A binder at this site on an ester cyclase from Myxococcota had to cover a chemically mixed surface, where charged side chains and polar backbone lay beside small nonpolar patches. Covering such a surface displaces water, and polar groups that lose water generally need new partners. The binder was a nanobody of 113 residues. All structures and outcomes described here were computed, with no affinity measurements behind them.

Target sequence: MTPEENKAVLRRMFDESLNTQNYEIAAQFLTSDFVRHDVFKVFPDRSGQNGVKEYMSLLRAAIPDLRVDIVDILAEGDRVCVRYLGQGTHVGELLGRPGTGKPVRLEGVNVYRMVDGKIAETWQYMDGLGFLRLIGALPDLT

Starting nanobody: QVQLQESGGGLVQAGGSLRLSCAASGNIDSDGFNGWYRQAPGKEREFVAAIFRDGSAYYADSVKGRFTISRDNAKNTVYLQMNSLKPEDTAVYYCASGRPKYWGQGTQVTVSS

Predicted structure:
């Protein structure tokens, strides 16, 4: 697969899977041995397709209207790099905090390793500090 | 392609009830998001409730216990039952579908004191 074909796979995954919060569609984009690395450990590490289902279910309950946009996308070799912006409403419990009803942003960069047009491995570098401040989970630093 | 049409809005006294309907033309997506939002004059649009195809429902804290979202797949329709209405519930109510990708034109709900 060319870098351009790999970028197209990621655009489809964001549009058809993440933005519908549908695990069954998401699994079609992943290899059977898929591994996810939550580099800053903002959410519990999960691997395999069952781990993706549990993660997506947690996000659906907490942010049922979550929409994730690609801000930048780059590719070289078997790697794709996506800078993303997730937006929605903090409705349900997330990271031990009850829903605030306020807008929330999930921002970061993911690096994807591609194998035969599927995602085999992901490194997620999410802005945990910005996110925790938006949901009121960090102390006032003034 | 989905088109959405809200109905059931109107004027009601505080403490009263209304049921909003959202009729869809076309297929509602498989696990697709169906939701209600509202916007009062001079305020940002806010989330009210959502329901997914599996029947899971989610509510903003300001409406929990008073509002119920439901769907009738045979009629391709989503409902919002609004009980114990308060003046602060006054807004234009929009139904949405997809992620959300599709929006209705809105229906006015006015709650008098």
């Amino acid at each position: 697969m060319t870098p351009e074909e790999n970028k197209a796979v990621l655009r489809r995954m964001f549009d058809e899977s993440l933005n519908t919060q549908n695990y069954e569609i998401a699994a079609q984009f992943l290899t059977s041995d898929f591994v996810r690395h939550d580099v800053f450990k903002v959410f519990p590490d999960r691997s395999g397709q069952n781990g993706v289902k549990e993660y997506m279910s947690l996000l659906r309950a907490a942010i049922p209207d979550l929409r994730v946009d690609i801000v930048d996308i780059l590719a070289e070799g078997d790697r794709v790099c996506v800078r993303y912006l997730g937006q929605g409403t903090h409705v349900g419990e997330l990271l031990g905090r009850p829903g605030t009803g306020k807008p929330v942003r999930l921002e970061g960069v993911n690096v994807y390793r591609m194998v035969d047009g599927k995602i085999a491995e992901t490194w997620q570098y999410m802005d945990g500090l910005g996110f925790l401040r938006l949901i009121g989970a960090l102390p006032d630093l003034t | 392609q989905v088109q959405l049409q809200e109905s059931g809005g109107g004027l009601v006294q505080a403490g009263g009830s209304l049921r909003l309907s959202c009729a869809a033309s076309g297929n509602i997506d498989s696990d697709g998001f169906n939701g209600w939002y509202r916007q009062a004059p001079g305020k940002e649009r806010e989330f009210v409730a959502a329901i997914f195809r599996d029947g899971s429902a989610y509510y903003a804290d300001s409406v929990k216990g008073r509002f119920t979202i439901s769907r009738d797949n045979a009629k391709n329709t989503v409902y919002l039952q609004m009980n114990s209405l308060k003046p602060e519930d006054t807004a234009v109510y929009y139904c949405a579908s997809g992620r959300p990708k599709y929006w209705g034109q809105g229906t006015q709900v006015t709650v008098s004191s």

Residues were numbered sequentially along each chain, not by an antibody scheme. In the starting complex, target Asp65 lay against binder Phe33 in CDR1 and was hydrogen-bonded to framework Tyr37, while framework Phe47 covered target Pro64, Asp65, Thr89 and Val91. CDR2 faced target Arg60, Ala61 and Pro64, and CDR3 reached target Asp15 and Asn19. Each candidate carried one substitution in the binder and was compared with the best design so far, termed the reference.

The first candidate, Arg99Pro, replaced a CDR3 arginine that formed a salt bridge with target Asp15 and rested against Asn19. The model indicated improved binding. Pro99 kept the contact with target Asn19 and added Arg67, while the neighbouring binder Pro100 gained a contact with target Asp65 and a backbone hydrogen bond to Arg67. Proline restricts backbone motion, and a better-seated loop may have outweighed the lost salt bridge. This candidate became the reference.

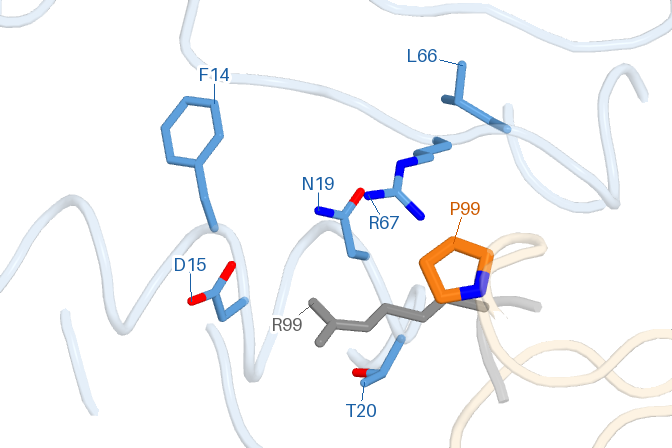
Arg99Pro, with the old side chain in gray, the new one in orange and target residues, including Asp15, Asn19 and Arg67, in blue. Throughout, dashed lines are the polar contacts of just the one model drawn; the discussion ignores those that don't recur across predictions.

Pro100Gln was considered next, altering the CDR3 proline that now touched target Asp65 and bonded through its backbone to Arg67. Relative to the reference, predicted affinity was raised. Gln100 hydrogen-bonded to the backbone of target Asp65 and Gln87, which proline's side chain cannot do, and this probably explained the gain. Binder Phe52 also reached target Thr20, binder Pro99 exchanged target Arg67 for Asp65, and binder Phe33 drew away from target Pro64. The reference became Arg99Pro + Pro100Gln.

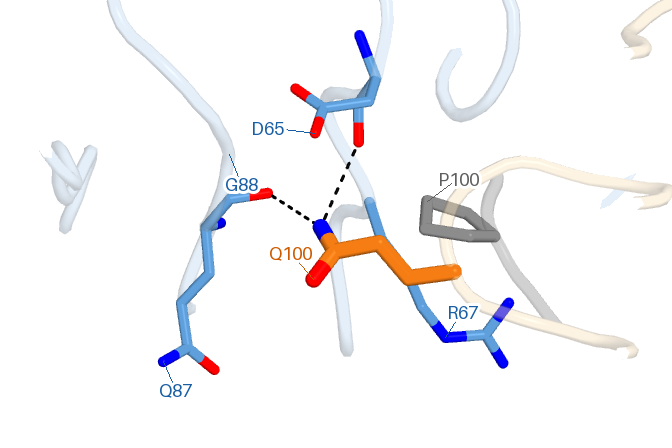
Pro100Gln beside target Asp65, Arg67, Gln87 and Gly88.

Pro99Arg restored the original arginine in place of a proline lying against target Asn19 and Asp65. In the model, this variant performed worse than the reference. Arg99 hydrogen-bonded to the backbone of target Asn19 and Leu66 and touched Thr20 and Asp65, but the salt bridge to Asp15 did not return. The wider contacts apparently did not compensate for a more flexible loop, and proline was retained.

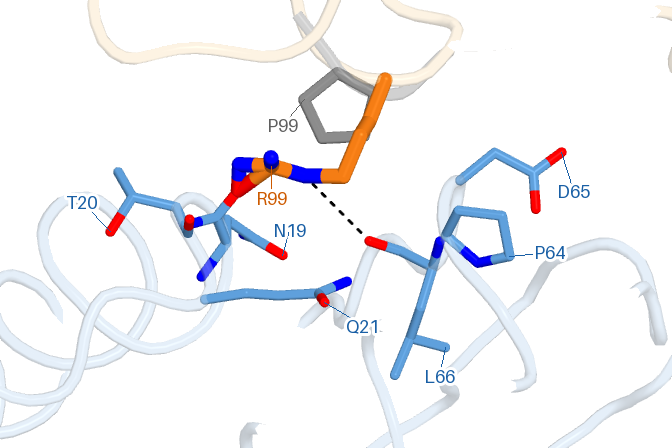
Pro99Arg with target Asn19, Thr20, Asp65 and Leu66.

Phe52Glu put a carboxylate in place of a CDR2 ring that rested on target Thr20, Arg60 and Pro64. Predicted binding deteriorated. Glu52 formed a salt bridge with target Arg60 and a hydrogen bond to Gln21, but the pose shifted. Binder Ser56 and Tyr58 lost their contacts with target Arg60, and binder Phe47 left target Asp65. The new charge pair thus seemed to cost more in surrounding packing than it supplied.

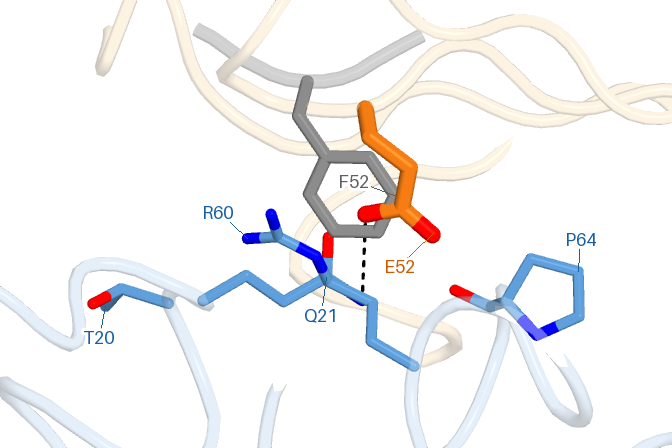
Phe52Glu among target Thr20, Gln21, Arg60 and Pro64.

Ala50Tyr enlarged a CDR2 residue that only grazed target Pro64. The computed effect on binding was unfavorable. Tyr50 lay against target Pro64 and Asp65, but binder Phe33 lost its contact with that aspartate, and CDR3 moved toward target Arg67, bringing the like-charged binder Lys101 close to it. The ring may have crowded an already occupied part of the interface.

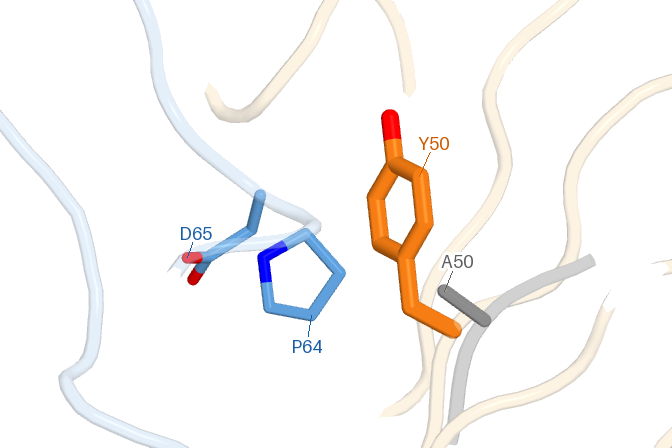
Ala50Tyr next to target Pro64 and Asp65.

Phe33Tyr added a hydroxyl to the CDR1 ring that touched target Asp65. The variant's predicted affinity appeared about the same as that of the reference. Tyr33 kept the same contact, and binder Pro99 gained one with target Thr20. The hydroxyl found no hydrogen-bond partner on the target, which probably left it little to contribute. The reference was unchanged.

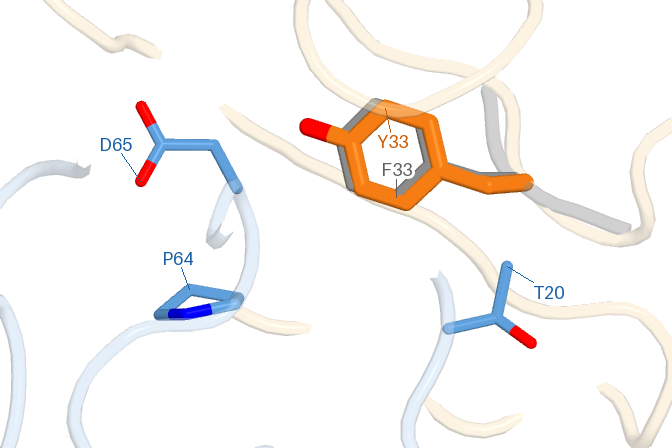
Phe33Tyr with target Thr20, Pro64 and Asp65.

Tyr58Val shortened a CDR2 side chain that spanned target Arg60, Ala61 and Pro64. The model indicated impaired binding. Val58 still touched target Pro64 and reached Val91, but no longer met Arg60 or Ala61, and binder Phe47 and Phe52 also lost contacts. A small branched side chain was presumably unable to cover both helix and loop as the flat ring had.

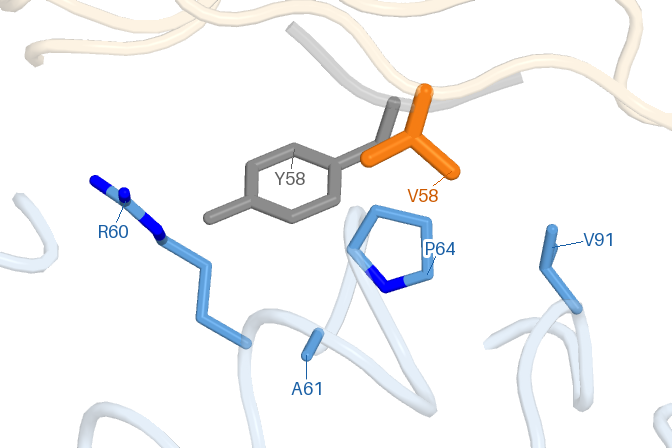
Tyr58Val beside target Arg60, Ala61, Pro64 and Val91.

Tyr58Asp placed a short acid at the same position, removing the ring from target Arg60, Ala61 and Pro64. Relative to the reference, predicted affinity was greatly lowered. The model could not place the nanobody reliably, so no new contacts could be assigned. A plausible reading was that aspartate both gave up the ring's coverage and brought a charge to a largely nonpolar patch.

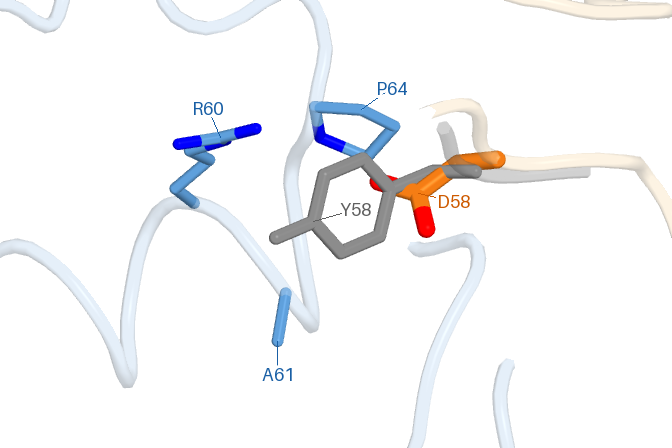
Tyr58Asp with target Arg60, Ala61 and Pro64.

Lys101Tyr exchanged a CDR3 lysine, in marginal contact with target Arg67, for an uncharged aromatic residue. Against the target, this variant was predicted to perform far worse than the reference. No dependable binding geometry emerged. Removing a positive charge near an arginine might have seemed helpful, and the lysine's slight contact did not explain so large a loss.

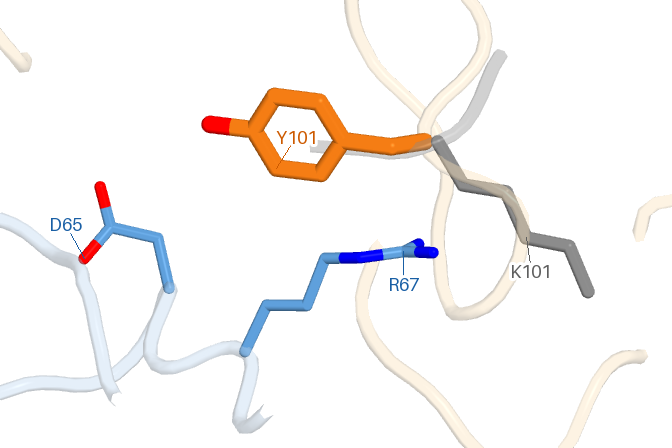
Lys101Tyr with target Asp65 and Arg67.

Lys101His placed a smaller, mostly neutral ring where the lysine had brushed target Arg67. Modelled binding deteriorated sharply. His101 rested against that arginine, while binder Pro99 lost target Asp65, binder Ser56 lost its hydrogen bond to target Arg60, and binder Phe52 moved from target Thr20 to Gln21. The lysine may have mattered indirectly, through the shape of CDR3, although the contacts did not establish this.

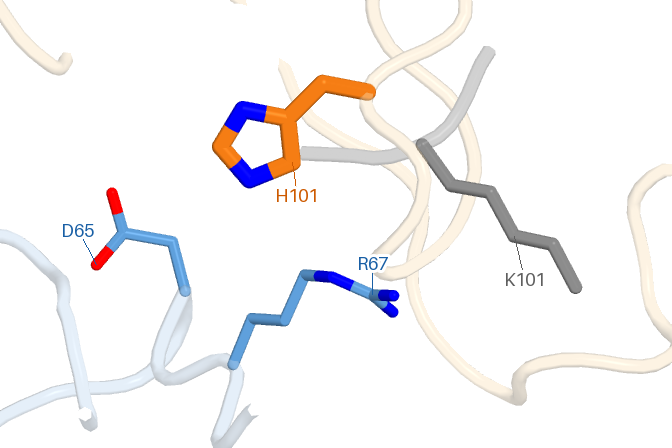
Lys101His near target Asp65 and Arg67.

Phe33Ala removed the CDR1 ring from its place against target Asp65. The computed effect on binding was essentially neutral, and the reference was kept. Ala33 only skimmed target Asn19 and Pro64, while target Arg67 gained a backbone hydrogen bond with binder Gly98 and a contact with binder Pro99. Either the ring contributed little or CDR3 compensated. Binder Ser56 and Phe52 again parted from target Arg60 and Thr20, respectively, so these losses did not always bring a penalty.

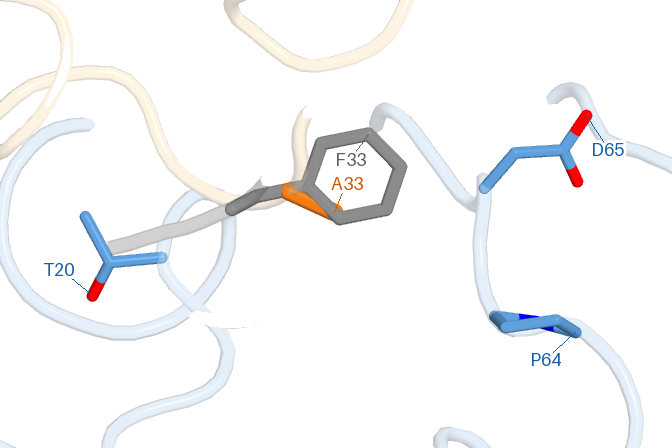
Phe33Ala beside target Thr20, Pro64 and Asp65.

Lys101Asn introduced a small neutral amide in place of the lysine bordering target Arg67. The variant's predicted affinity appeared lower than that of the reference. Asn101 touched the arginine just as lightly, and the contacts lost elsewhere had also been lost with Phe33Ala, leaving the cause unclear. The penalty was milder than with either ring, suggesting that both the loss of lysine and the shape of its replacement mattered.

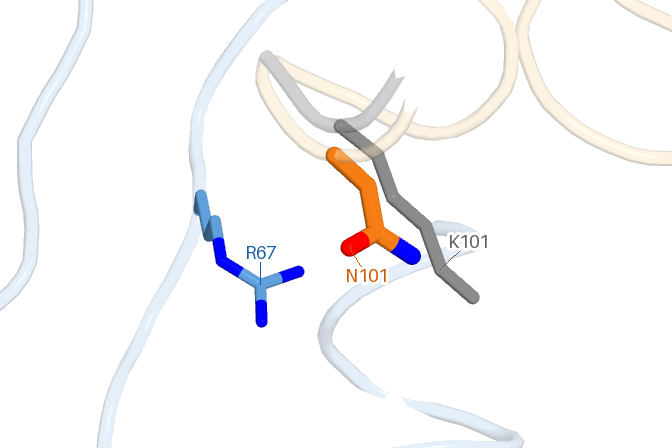
Lys101Asn with target Arg67.

Asp54Asn neutralized, with little change in size, the CDR2 carboxylate that formed a salt bridge with target Arg60. The model indicated impaired binding. Asn54 made only glancing contact with the arginine, and new contacts from binder Asp31 to target Thr20 and from binder Phe33 to target Pro64 did not make up the difference. Because the two side chains are so similar in shape, the charge itself was the likely contribution.

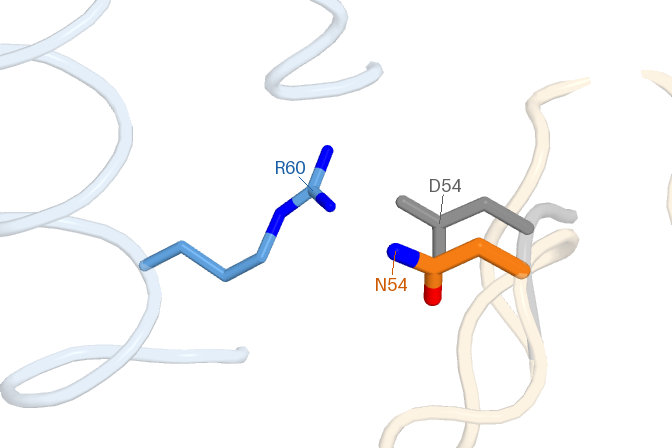
Asp54Asn beside target Arg60.

Phe33Pro set a backbone-constraining residue in CDR1 where the ring had met target Asp65. Relative to the reference, predicted affinity was neither clearly raised nor lowered, and the substitution was not adopted. Like alanine, Pro33 only grazed target Asn19 and Pro64, and binder Pro99 gained contact with target Arg67. Tolerance of tyrosine, alanine and proline suggested that the interface depended little on this side chain.

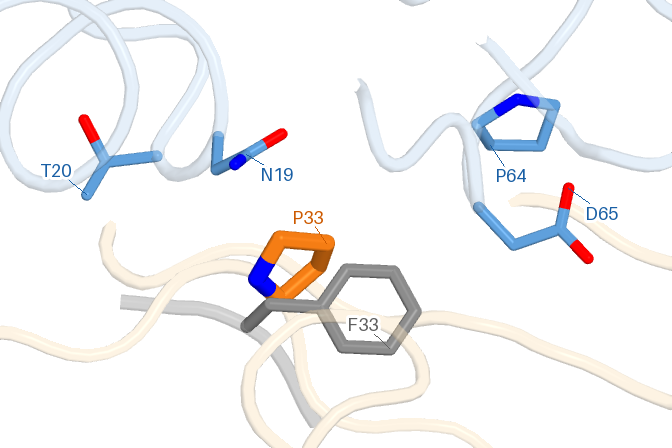
Phe33Pro among target Asn19, Thr20, Pro64 and Asp65.

Ser56Arg replaced a small CDR2 residue hydrogen-bonded to target Arg60 with a long, positively charged one. In the model, this variant performed worse than the reference. Arg56 scarcely reached the target arginine, and the hydrogen bond disappeared. Since other candidates had lost that bond without cost, added bulk or repulsion between the two arginines was the more likely cause.

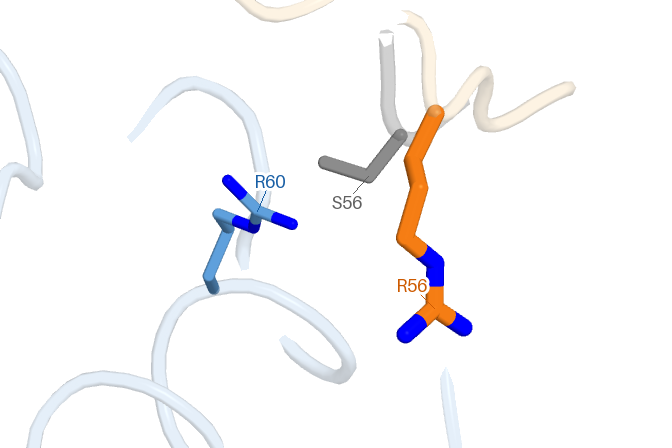
Ser56Arg with target Arg60.

Asp54Tyr put a large aromatic side chain in place of the CDR2 acid paired with target Arg60. Predicted binding deteriorated severely. Tyr54 made no consistent contact with the target, so nothing at this position replaced the salt bridge. The loss exceeded that seen with asparagine, suggesting that a poorly accommodated ring added to the cost of removing the charge.

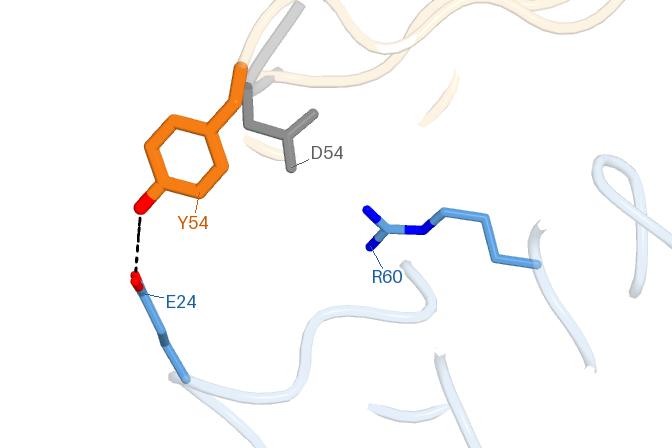
Asp54Tyr with target Glu24 and Arg60.

Asp54His replaced the same salt-bridge partner of target Arg60 with an imidazole. The computed effect on binding was strongly unfavorable. His54 lay against target Gln21 instead of the arginine, and binder Phe52 also gained contact with that glutamine. Histidine offers no negative charge, and these contacts were apparently a poor replacement for the ion pair.

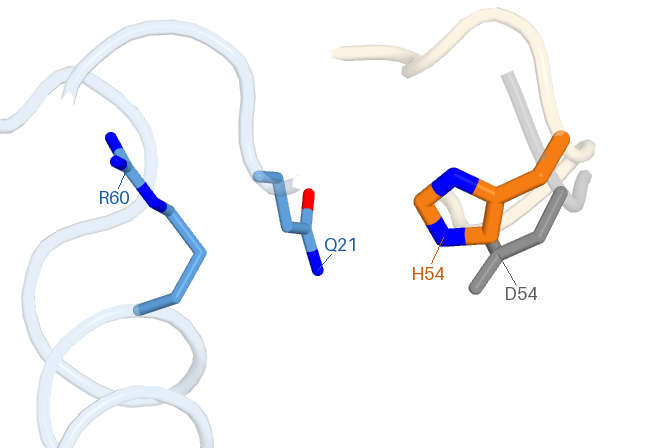
Asp54His near target Gln21 and Arg60.

The best design overall was Arg99Pro + Pro100Gln. It was predicted to bind far better than the starting nanobody, and its interface was modelled with confidence.

Final sequence: QVQLQESGGGLVQAGGSLRLSCAASGNIDSDGFNGWYRQAPGKEREFVAAIFRDGSAYYADSVKGRFTISRDNAKNTVYLQMNSLKPEDTAVYYCASGPQKYWGQGTQVTVSS

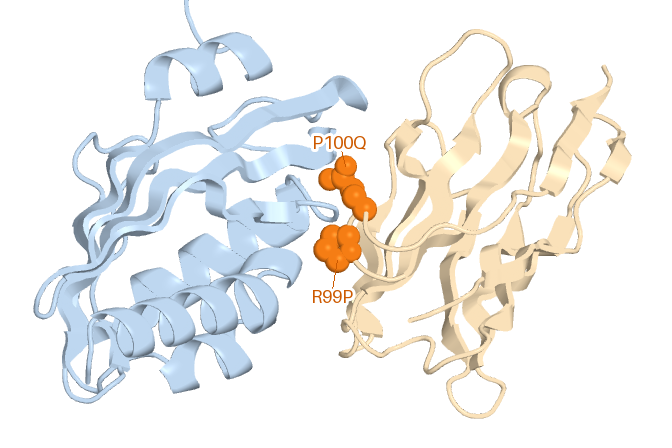
The whole final complex, with the target in pale blue, the binder in pale orange and the Arg99Pro + Pro100Gln side chains as orange spheres.

Taken together, the predictions favored a binder that surrounded target Pro64 and Asp65 with aromatic side chains and gave target Arg60 an acidic partner. In CDR2 this meant rings at Phe52 and Tyr58, a carboxylate at Asp54, and small residues at Ala50 and Ser56. Framework Tyr37 and Phe47 completed the patch, although neither was varied. The gains came from CDR3, where Pro99 probably steadied the loop and Gln100 offered an amide to the target's backbone. Binder Lys101 was preferred to every replacement tried despite its slight contact, whereas binder position 33 was permissive.

The predictions disfavored trading the binder's CDR2 rings for acids or shrinking Tyr58, adding bulk at position 50, placing arginine at position 56 or 99, and replacing Asp54 or Lys101, especially with a ring. They favored a negative charge facing target Arg60 from binder position 54, with the neighbouring aromatic packing left intact.